The binder, a nanobody (VHH), covered a largely hydrophobic patch on a bacterial UDP-glucose 6-dehydrogenase, where one face of a helix met neighbouring strands and loops and charged residues lined the rim. All structures and binding outcomes were predicted by computer, and none was measured.

Target sequence: MGKNLKGKTLGVLGLSFKPNTDDLRDAPSIKIINMLGEKGAKIRAFDPVAMPRASKLLKNVVYCKNSEETAKDADALLIVTEWNEFGQLNLGRIKKLMKRPIIFDGRNIYNPQEVRKLGFIYKGIGR

Starting binder sequence: DVQLQASGGGSVQAGGSLRLSCVASQNIARFLLVGWYRQVPGSQRERVALIIFFLEDYAGSVEGRFTISRDNAKNSIYLQMNNLKPEDSAVYYCRAKGDNDYWGQGTQVTVSS

Structure prediction before any mutation:
């Protein structure tokens, strides 16, 4: 991840700690998004449940209706929560929507070899 | 349930170095946030160094002197502390946060002037 993200748009998938909750107390997503914004990034985000609470805590985030809208024209897609629907995305379609096919997978929900075979630059935690 | 065991604390003279270790009972790659906090008696725990997602985050007072790292194969988190100062004296706690929030038992660092 670069030190200067000015001019970059990042799609963030997931805002809660885990699926099926909107609990944002001490959520890493809040700190992650603030740190990325401090580096100059434009943030687009989607979470199936937690967006109403997140919008009260975060400024300058565009909240999207679904994963595909979040990926559209993004320079990278950041997986923060392991919702089942994110693991079932049509990554071929996601790649076509993105400006650059880069995935940072903070929850290791994808197989690195399979994602790279589709033409993504893929970074997982310890992978 | 995850258990964190912190070690590596001790007494050193100002300007010295210490390396803290924190060993987790489970795979630390599952945690979006791992890192180190410190606490002086009577004060709140304060952030020292974190690895969050793919980012490193340091308190201003330690930046350039402390380096956080992790070794996922050993389920371990490290803090290399160089050029130690008396104000770095504290109990240092490792943390791993995902669904739940886990803390180590702490390791005392004492820096003499």
């Amino acid at each position: 991840m670069g030190k200067n993200l000015k001019g970059k748009t990042l799609g963030v998938l997931g805002l809660s700690f885990k699926p099926n909750t909107d609990d944002l107390r001490d959520a890493p997503s809040i700190k992650i998004i603030n740190m990325l914004g401090e580096k100059g990034a434009k943030i687009r985000a989607f979470d199936p449940v937690a967006m109403p609470r997140a919008s009260k805590l975060l400024k300058n985030v565009v909240y999207c209706k679904n994963s595909e809208e979040t990926a559209k024209d993004a320079d990278a897609l950041l997986i923060v929560t392991e919702w089942n629907e994110f693991g079932q995305l049509n990554l071929g379609r996601i790649k076509k929507l993105m400006k650059r096919p880069i995935i940072f997978d903070g929850r290791n929900i994808y197989n690195p070899q399979e994602v790279r075979k589709l033409g993504f630059i893929y970074k997982g935690i310890g992978r | 349930d995850v258990q964190l065991q912190a070690s590596g604390g001790g007494s050193v003279q100002a300007g010295g170095s210490l390396r803290l270790s924190c060993v987790a009972s489970q795979n630390i790659a599952r945690f979006l946030l791992v890192g180190w906090y410190r606490q002086v008696p009577g004060s709140q725990r304060e952030r020292v160094a974190l690895i969050i997602f793919f980012l490193e985050d340091y308190a201003g007072s330690v930046e350039g002197r402390f380096t956080i790292s992790r070794d996922n194969a050993k389920n371990s988190i490290y803090l290399q502390m160089n050029n130690l100062k008396p104000e770095d004296s504290a109990v240092y706690y490792c943390r791993a946060k995902g669904d739940n929030d886990y803390w180590g038992q702490g390791t005392q660092v004492t820096v003499s002037s």

Residues were numbered sequentially along each chain rather than by an antibody scheme, and every mutation was in the binder. At the start, CDR2 made most of the contacts. Its F53 and F54 lay against the target strands around F104, while I52 and L55 rested on the target helix carrying K31, I32 and M35, and D57 formed a salt bridge with target K31. CDR1 placed L32 on target P28, and CDR3 placed K97 on target D26. This design was the first running best.

In round 1, incorporating R30→G and K97→Q was predicted to boost affinity. In CDR1, R30 had only grazed target R107, and glycine removed a like charge there. In CDR3, the neutral Q97 packed against target F17 and P28 instead of D26. Either change could have helped, and both were carried forward.

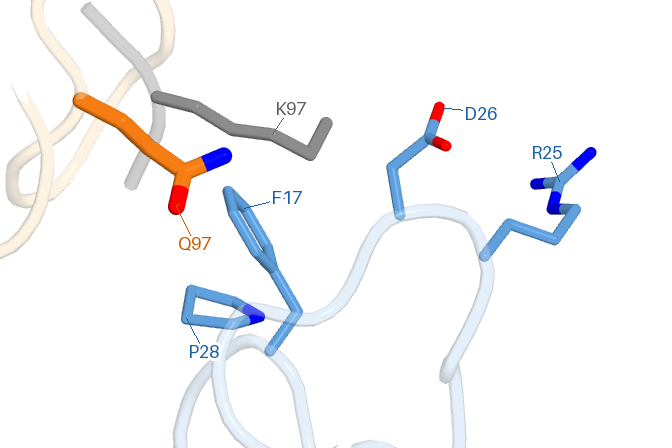
K97→Q near target F17, D26 and P28, with the old side chain in gray, the new one in orange and target residues in blue. The close-ups each come from a single predicted structure, whose polar contacts are dashed; the text counts only contacts that most of the models share.

With F31→N, L32→Q, L55→I and E56→Q in place, the modelled binding in round 2 was far worse than that of the running best. The polar Q32 kept target P28 and R107 but lost G106, and I55 lost target M1. Binder positions 31 and 56 had hardly touched the target. An amide may have suited the nonpolar site at position 32 poorly, and the set was discarded.

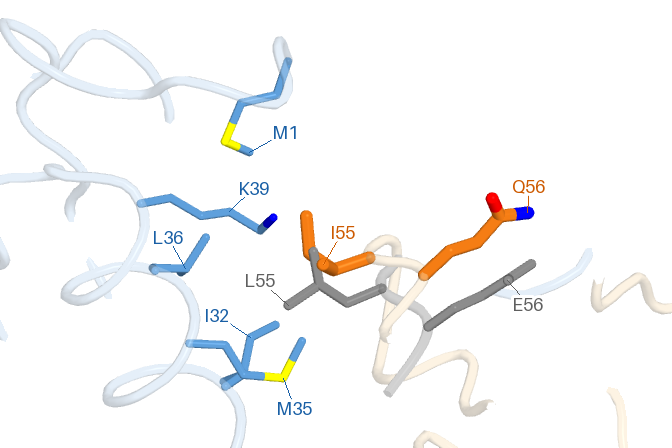
L55→I and E56→Q beside target M1, M35, L36 and K39.

According to the model, G30→R and I52→L likely diminished binding in round 3. The restored R30 made a backbone hydrogen bond to target R107, but L52 lost the contact with target P28, and the salt bridge from binder D57 to target K31 broke. The new hydrogen bond apparently did not compensate, and neither mutation was kept.

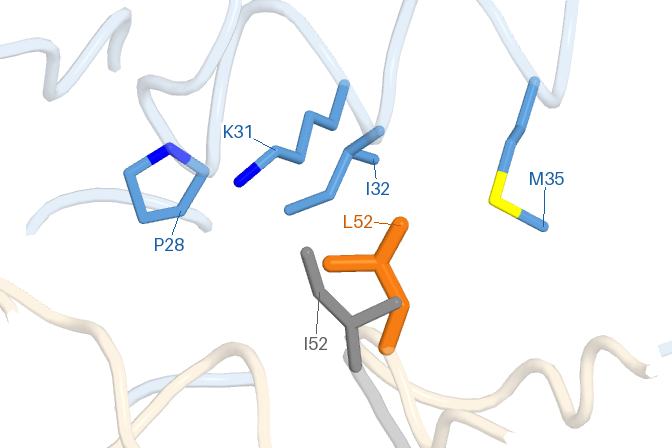
I52→L against target P28, K31, I32 and M35.

Round 4 incorporated A29→L, L55→E and D57→I, which were expected to reduce affinity sharply. No reliable pose emerged, so the new contacts were unknown. Binder L55 had sat among target M1, M35 and L36, where a carboxylate would probably be costly to bury, and isoleucine could not reproduce the salt bridge from D57 to target K31. The running best stood.

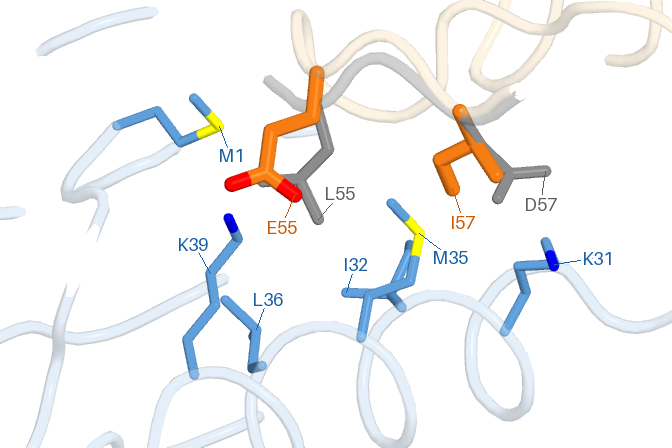
L55→E and D57→I, laid onto the earlier pose, near target M1, K31, M35 and L36.

With F31→T, F54→P and D99→K in round 5, the target was predicted to be engaged much less well. Binder F54 had spread across target F104, D105 and K123 to I125, whereas proline reached only L78 and F104. K99 lost the backbone hydrogen bond that D99 had made to target K18, and T31 stayed peripheral. Losing the aromatic ring was a plausible cause, and the variant was dropped.

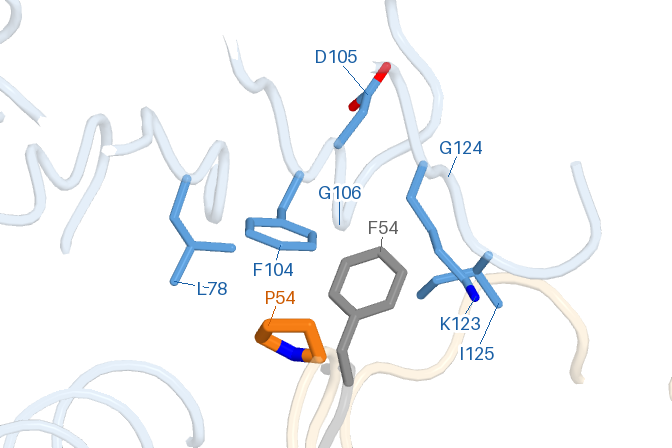
F54→P among target L78, F104, K123 and I125.

The calculations for round 6 suggested that I52→V, L55→I and G98→T likely weakened binding. The shorter V52 lost target P28 and I32, and binder Q97 also left P28. I55 kept the same partners as leucine, while T98, like glycine, hydrogen-bonded to target R107. Thinner packing around target P28 may have mattered, and nothing was carried forward.

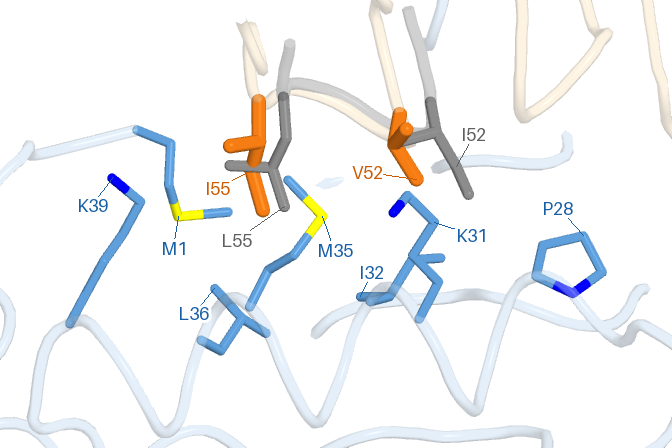
I52→V and L55→I along target P28, I32, M35 and L36.

Incorporating I52→S, E56→T and D57→S in round 7 raised the predicted affinity. S52 packed only on target I32, T56 remained marginal, and S57 exchanged the salt bridge to target K31 for a hydrogen bond to target E38. In CDR1, L32 moved from target P28 to V80, L33 took up P28, and A29 settled on target I125. The smaller, uncharged CDR2 residues may have let the binder reseat, so the lost packing at position 52 and the lost salt bridge were affordable here. This became the running best.

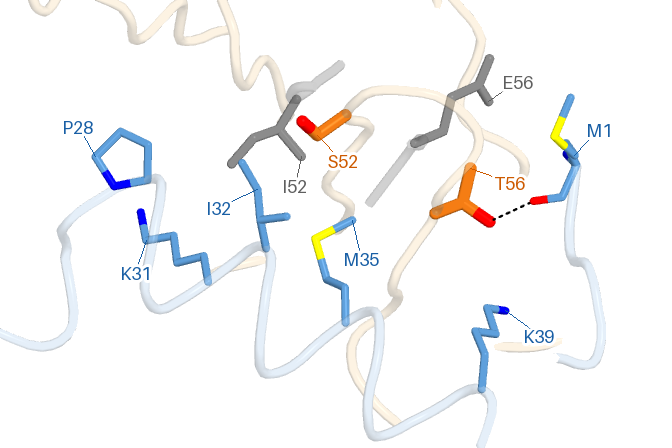
I52→S and E56→T near target K31, I32, M35 and K39.

With A29→P, L33→M, S57→G and G98→K in place, round 8 gave far poorer modelled binding than the running best. M33 added target I32, and K98 gained a backbone hydrogen bond to target R107. However, P29 loosened from target I125, G57 lost the bond to target E38, and framework Y37 lost its hydrogen bond to target K31. These scattered losses seemed to outweigh the gains, and the set was rejected.

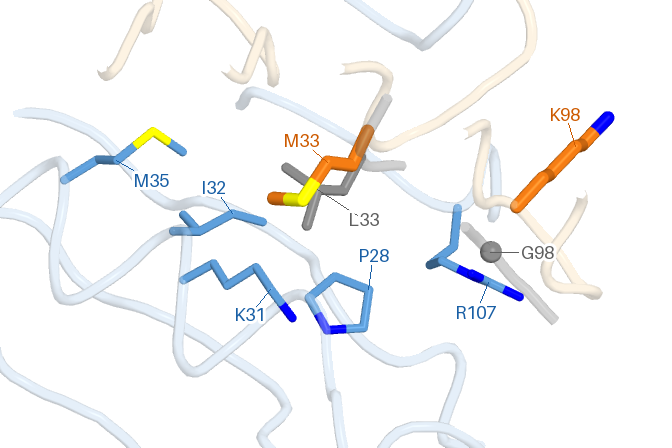
L33→M and G98→K near target P28, K31, I32 and R107.

By the model's account, L33→R, L50→F, G98→S and D99→E likely diminished binding severely in round 9, and no dependable pose was found. Binder L33 had packed on target P28 and K31, so arginine risked repulsion from that lysine. Binder L50 had lain on target M35, and D99 had formed a salt bridge with target R107, but the effects of changing them, or G98, could not be separated. None was retained.

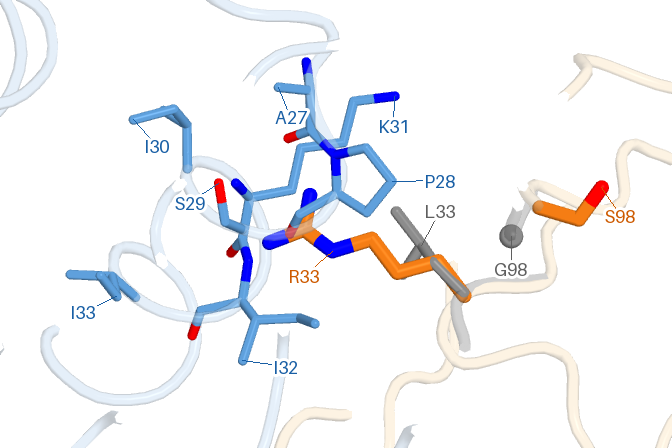
L33→R and G98→S, laid onto the earlier pose, with target P28, K31 and I32.

In round 10, incorporating F54→R and L55→I was predicted to lower affinity greatly, and the binder could not be placed with confidence. F54 had by then been resting on target M1, L5 and F104, nonpolar surroundings that offered little to a charged arginine. The conservative change at position 55, against target M35 and L36, seemed the less likely cause. The running best was unchanged.

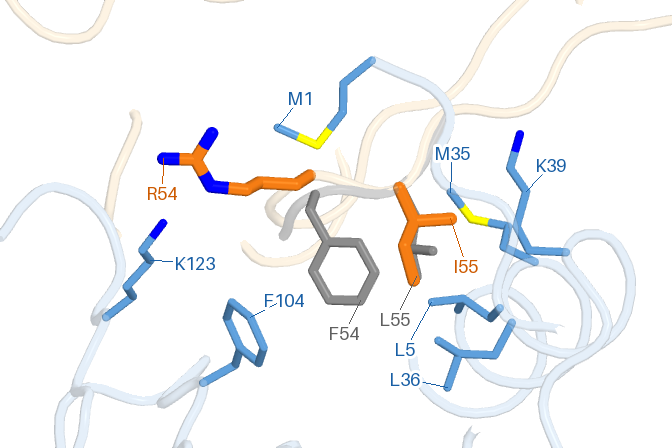
F54→R and L55→I, laid onto the earlier pose, near target M1, L5, M35 and F104.

With F54→Y, R95→Y and D99→W, computed engagement of the target in round 11 fell far below the running best. Y54 left target M1, L5 and F104 and merely brushed G124, perhaps because its hydroxyl was hard to bury. In CDR3, Y95 gave up a salt bridge to target D26, and W99 replaced one to target R107 with packing on K18. Any of these losses could have contributed, and the variant was set aside.

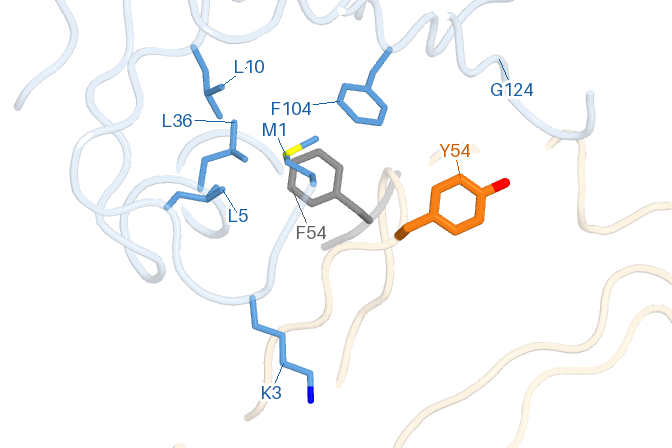
F54→Y with target M1, L5, F104 and G124.

The prediction for round 12 was that S52→V, T56→E, S57→D and Q97→K likely weakened binding substantially. V52 covered more of the target helix, D57 regained its salt bridge to target K31, and E56 stayed marginal. K97, however, only packed on target D26, where glutamine had hydrogen-bonded to the D26 backbone and to K31 while packing on P28. Lysine could not accept a bond from target K31, which may explain part of the decline. These mutations were not kept.

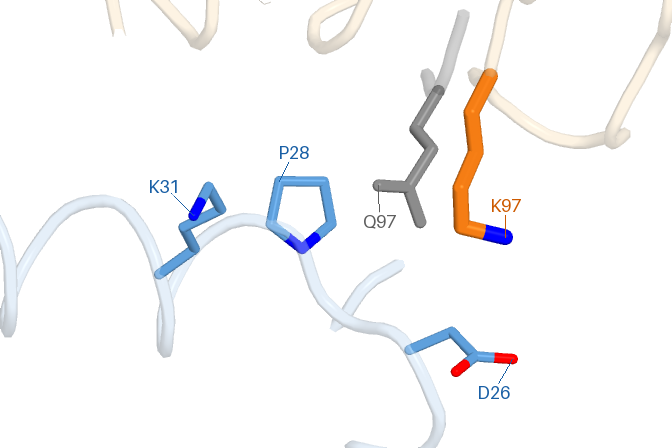
Q97→K beside target D26, P28 and K31.

Incorporating L32→F, L33→T and F53→L in round 13 was expected to cut affinity steeply, and no credible pose resulted. Binder L32 and F53 had shared the surface around target I32 and G106, and L33 had covered target P28 and K31. Phenylalanine at position 32 may have crowded the site, or threonine at 33 may have underfilled it. The running best remained.

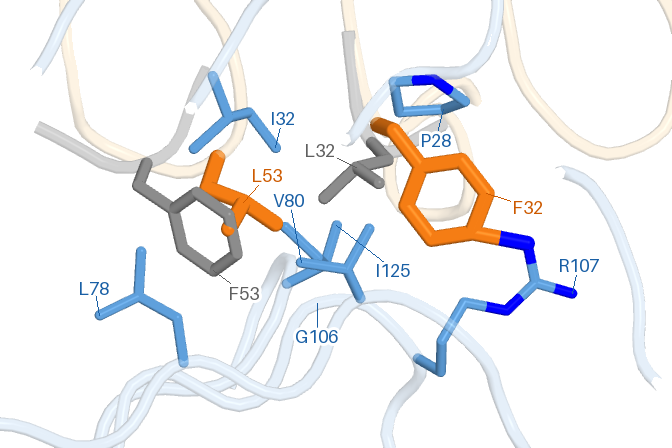
L32→F and F53→L near target I32, L78, V80 and G106.

With L33→E, T56→M and G98→R in round 14, predicted binding was much weaker than for the running best, again without a trustworthy pose. Binder T56 and G98 had made little contact, whereas L33 had packed on target P28 and K31. Glutamate offered a charge complementary to K31 but probably sacrificed that packing, and arginine at position 98 may also have strained CDR3. The set was dropped.

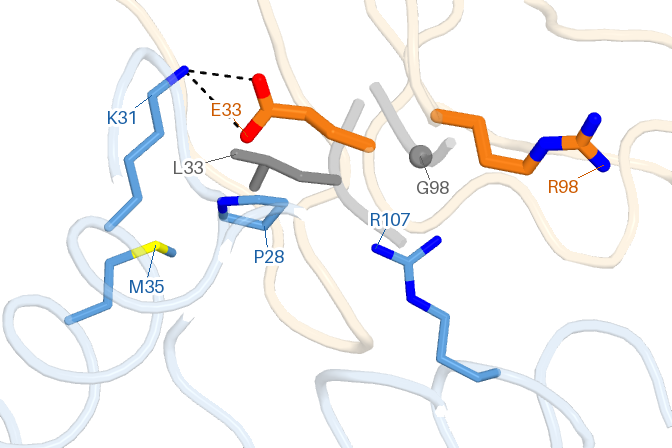
L33→E and G98→R, laid onto the earlier pose, near target P28, K31 and R107.

In round 15, the model indicated that A29→F, L32→V, F53→V and L55→I likely enhanced binding. F29 kept target I125, I55 kept target M35 and L36, and V32 packed on target P28 and G106. V53 shifted to target F104, K123 and G124, while the unchanged binder F54 left target M1 and L5 to pack on I32, L78, I79, V80, F104 and G106. The two valines seemed to have made room for that ring. All four mutations entered the running best.

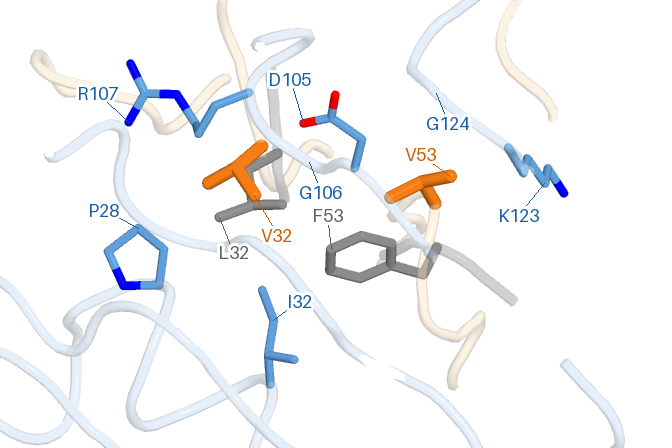
L32→V and F53→V near target P28, G106, K123 and G124.

Incorporating F54→L, S57→N and Q97→D in round 16 was predicted to reduce affinity markedly and left no reliable pose. Leucine probably filled the site around target L78 and F104 less completely. Aspartate at position 97 would have brought a like charge near target D26 and could not donate glutamine's hydrogen bond to that backbone. The effect of N57, replacing a serine on target M35, was unclear. The variant was discarded.

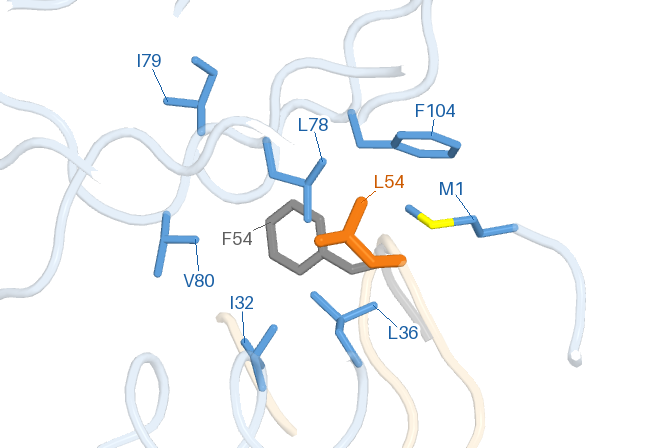
F54→L, laid onto the earlier pose, among target I32, L78, V80 and F104.

The best design overall came from round 15. It combined the mutations of rounds 1, 7 and 15, had a confidently modelled interface and was predicted to bind far better than the start.

Final binder sequence: DVQLQASGGGSVQAGGSLRLSCVASQNIFGFVLVGWYRQVPGSQRERVALISVFITSYAGSVEGRFTISRDNAKNSIYLQMNNLKPEDSAVYYCRAQGDNDYWGQGTQVTVSS

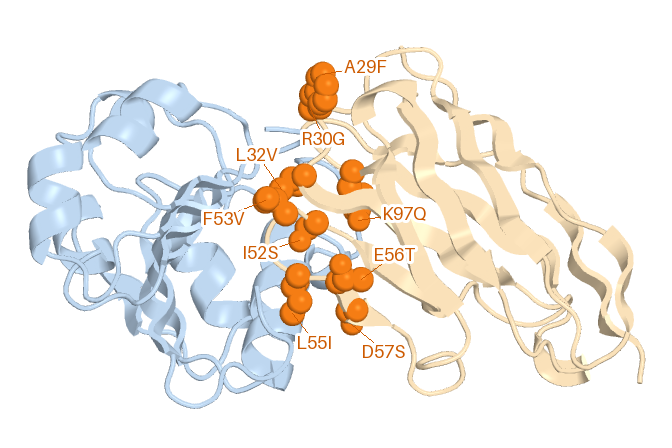
The final complex, with the target in pale blue, the binder in pale orange and side chains that differ from the start as orange spheres.

Because mutations always came in groups, the preferences of individual positions remained inferences. The predictions favored phenylalanine at binder position 54, seated among target I32, L78, V80 and F104, with compact hydrophobic residues at 32 and 53 leaving it room. They also favored leucine at 33 on target P28 and K31, leucine or isoleucine at 55 on target M35 and L36, and small uncharged residues at 52, 56 and 57. At the polar rim, the preferred arrangement had binder Q97 bridging target D26 and K31, Y37 bonding to K31, and R95 and D99 pairing with target D26 and R107, respectively. The predictions argued against replacing binder F54, L33 or Q97, against placing charges on the hydrophobic patch, and against keeping a salt bridge to target K31 at the expense of the overall fit.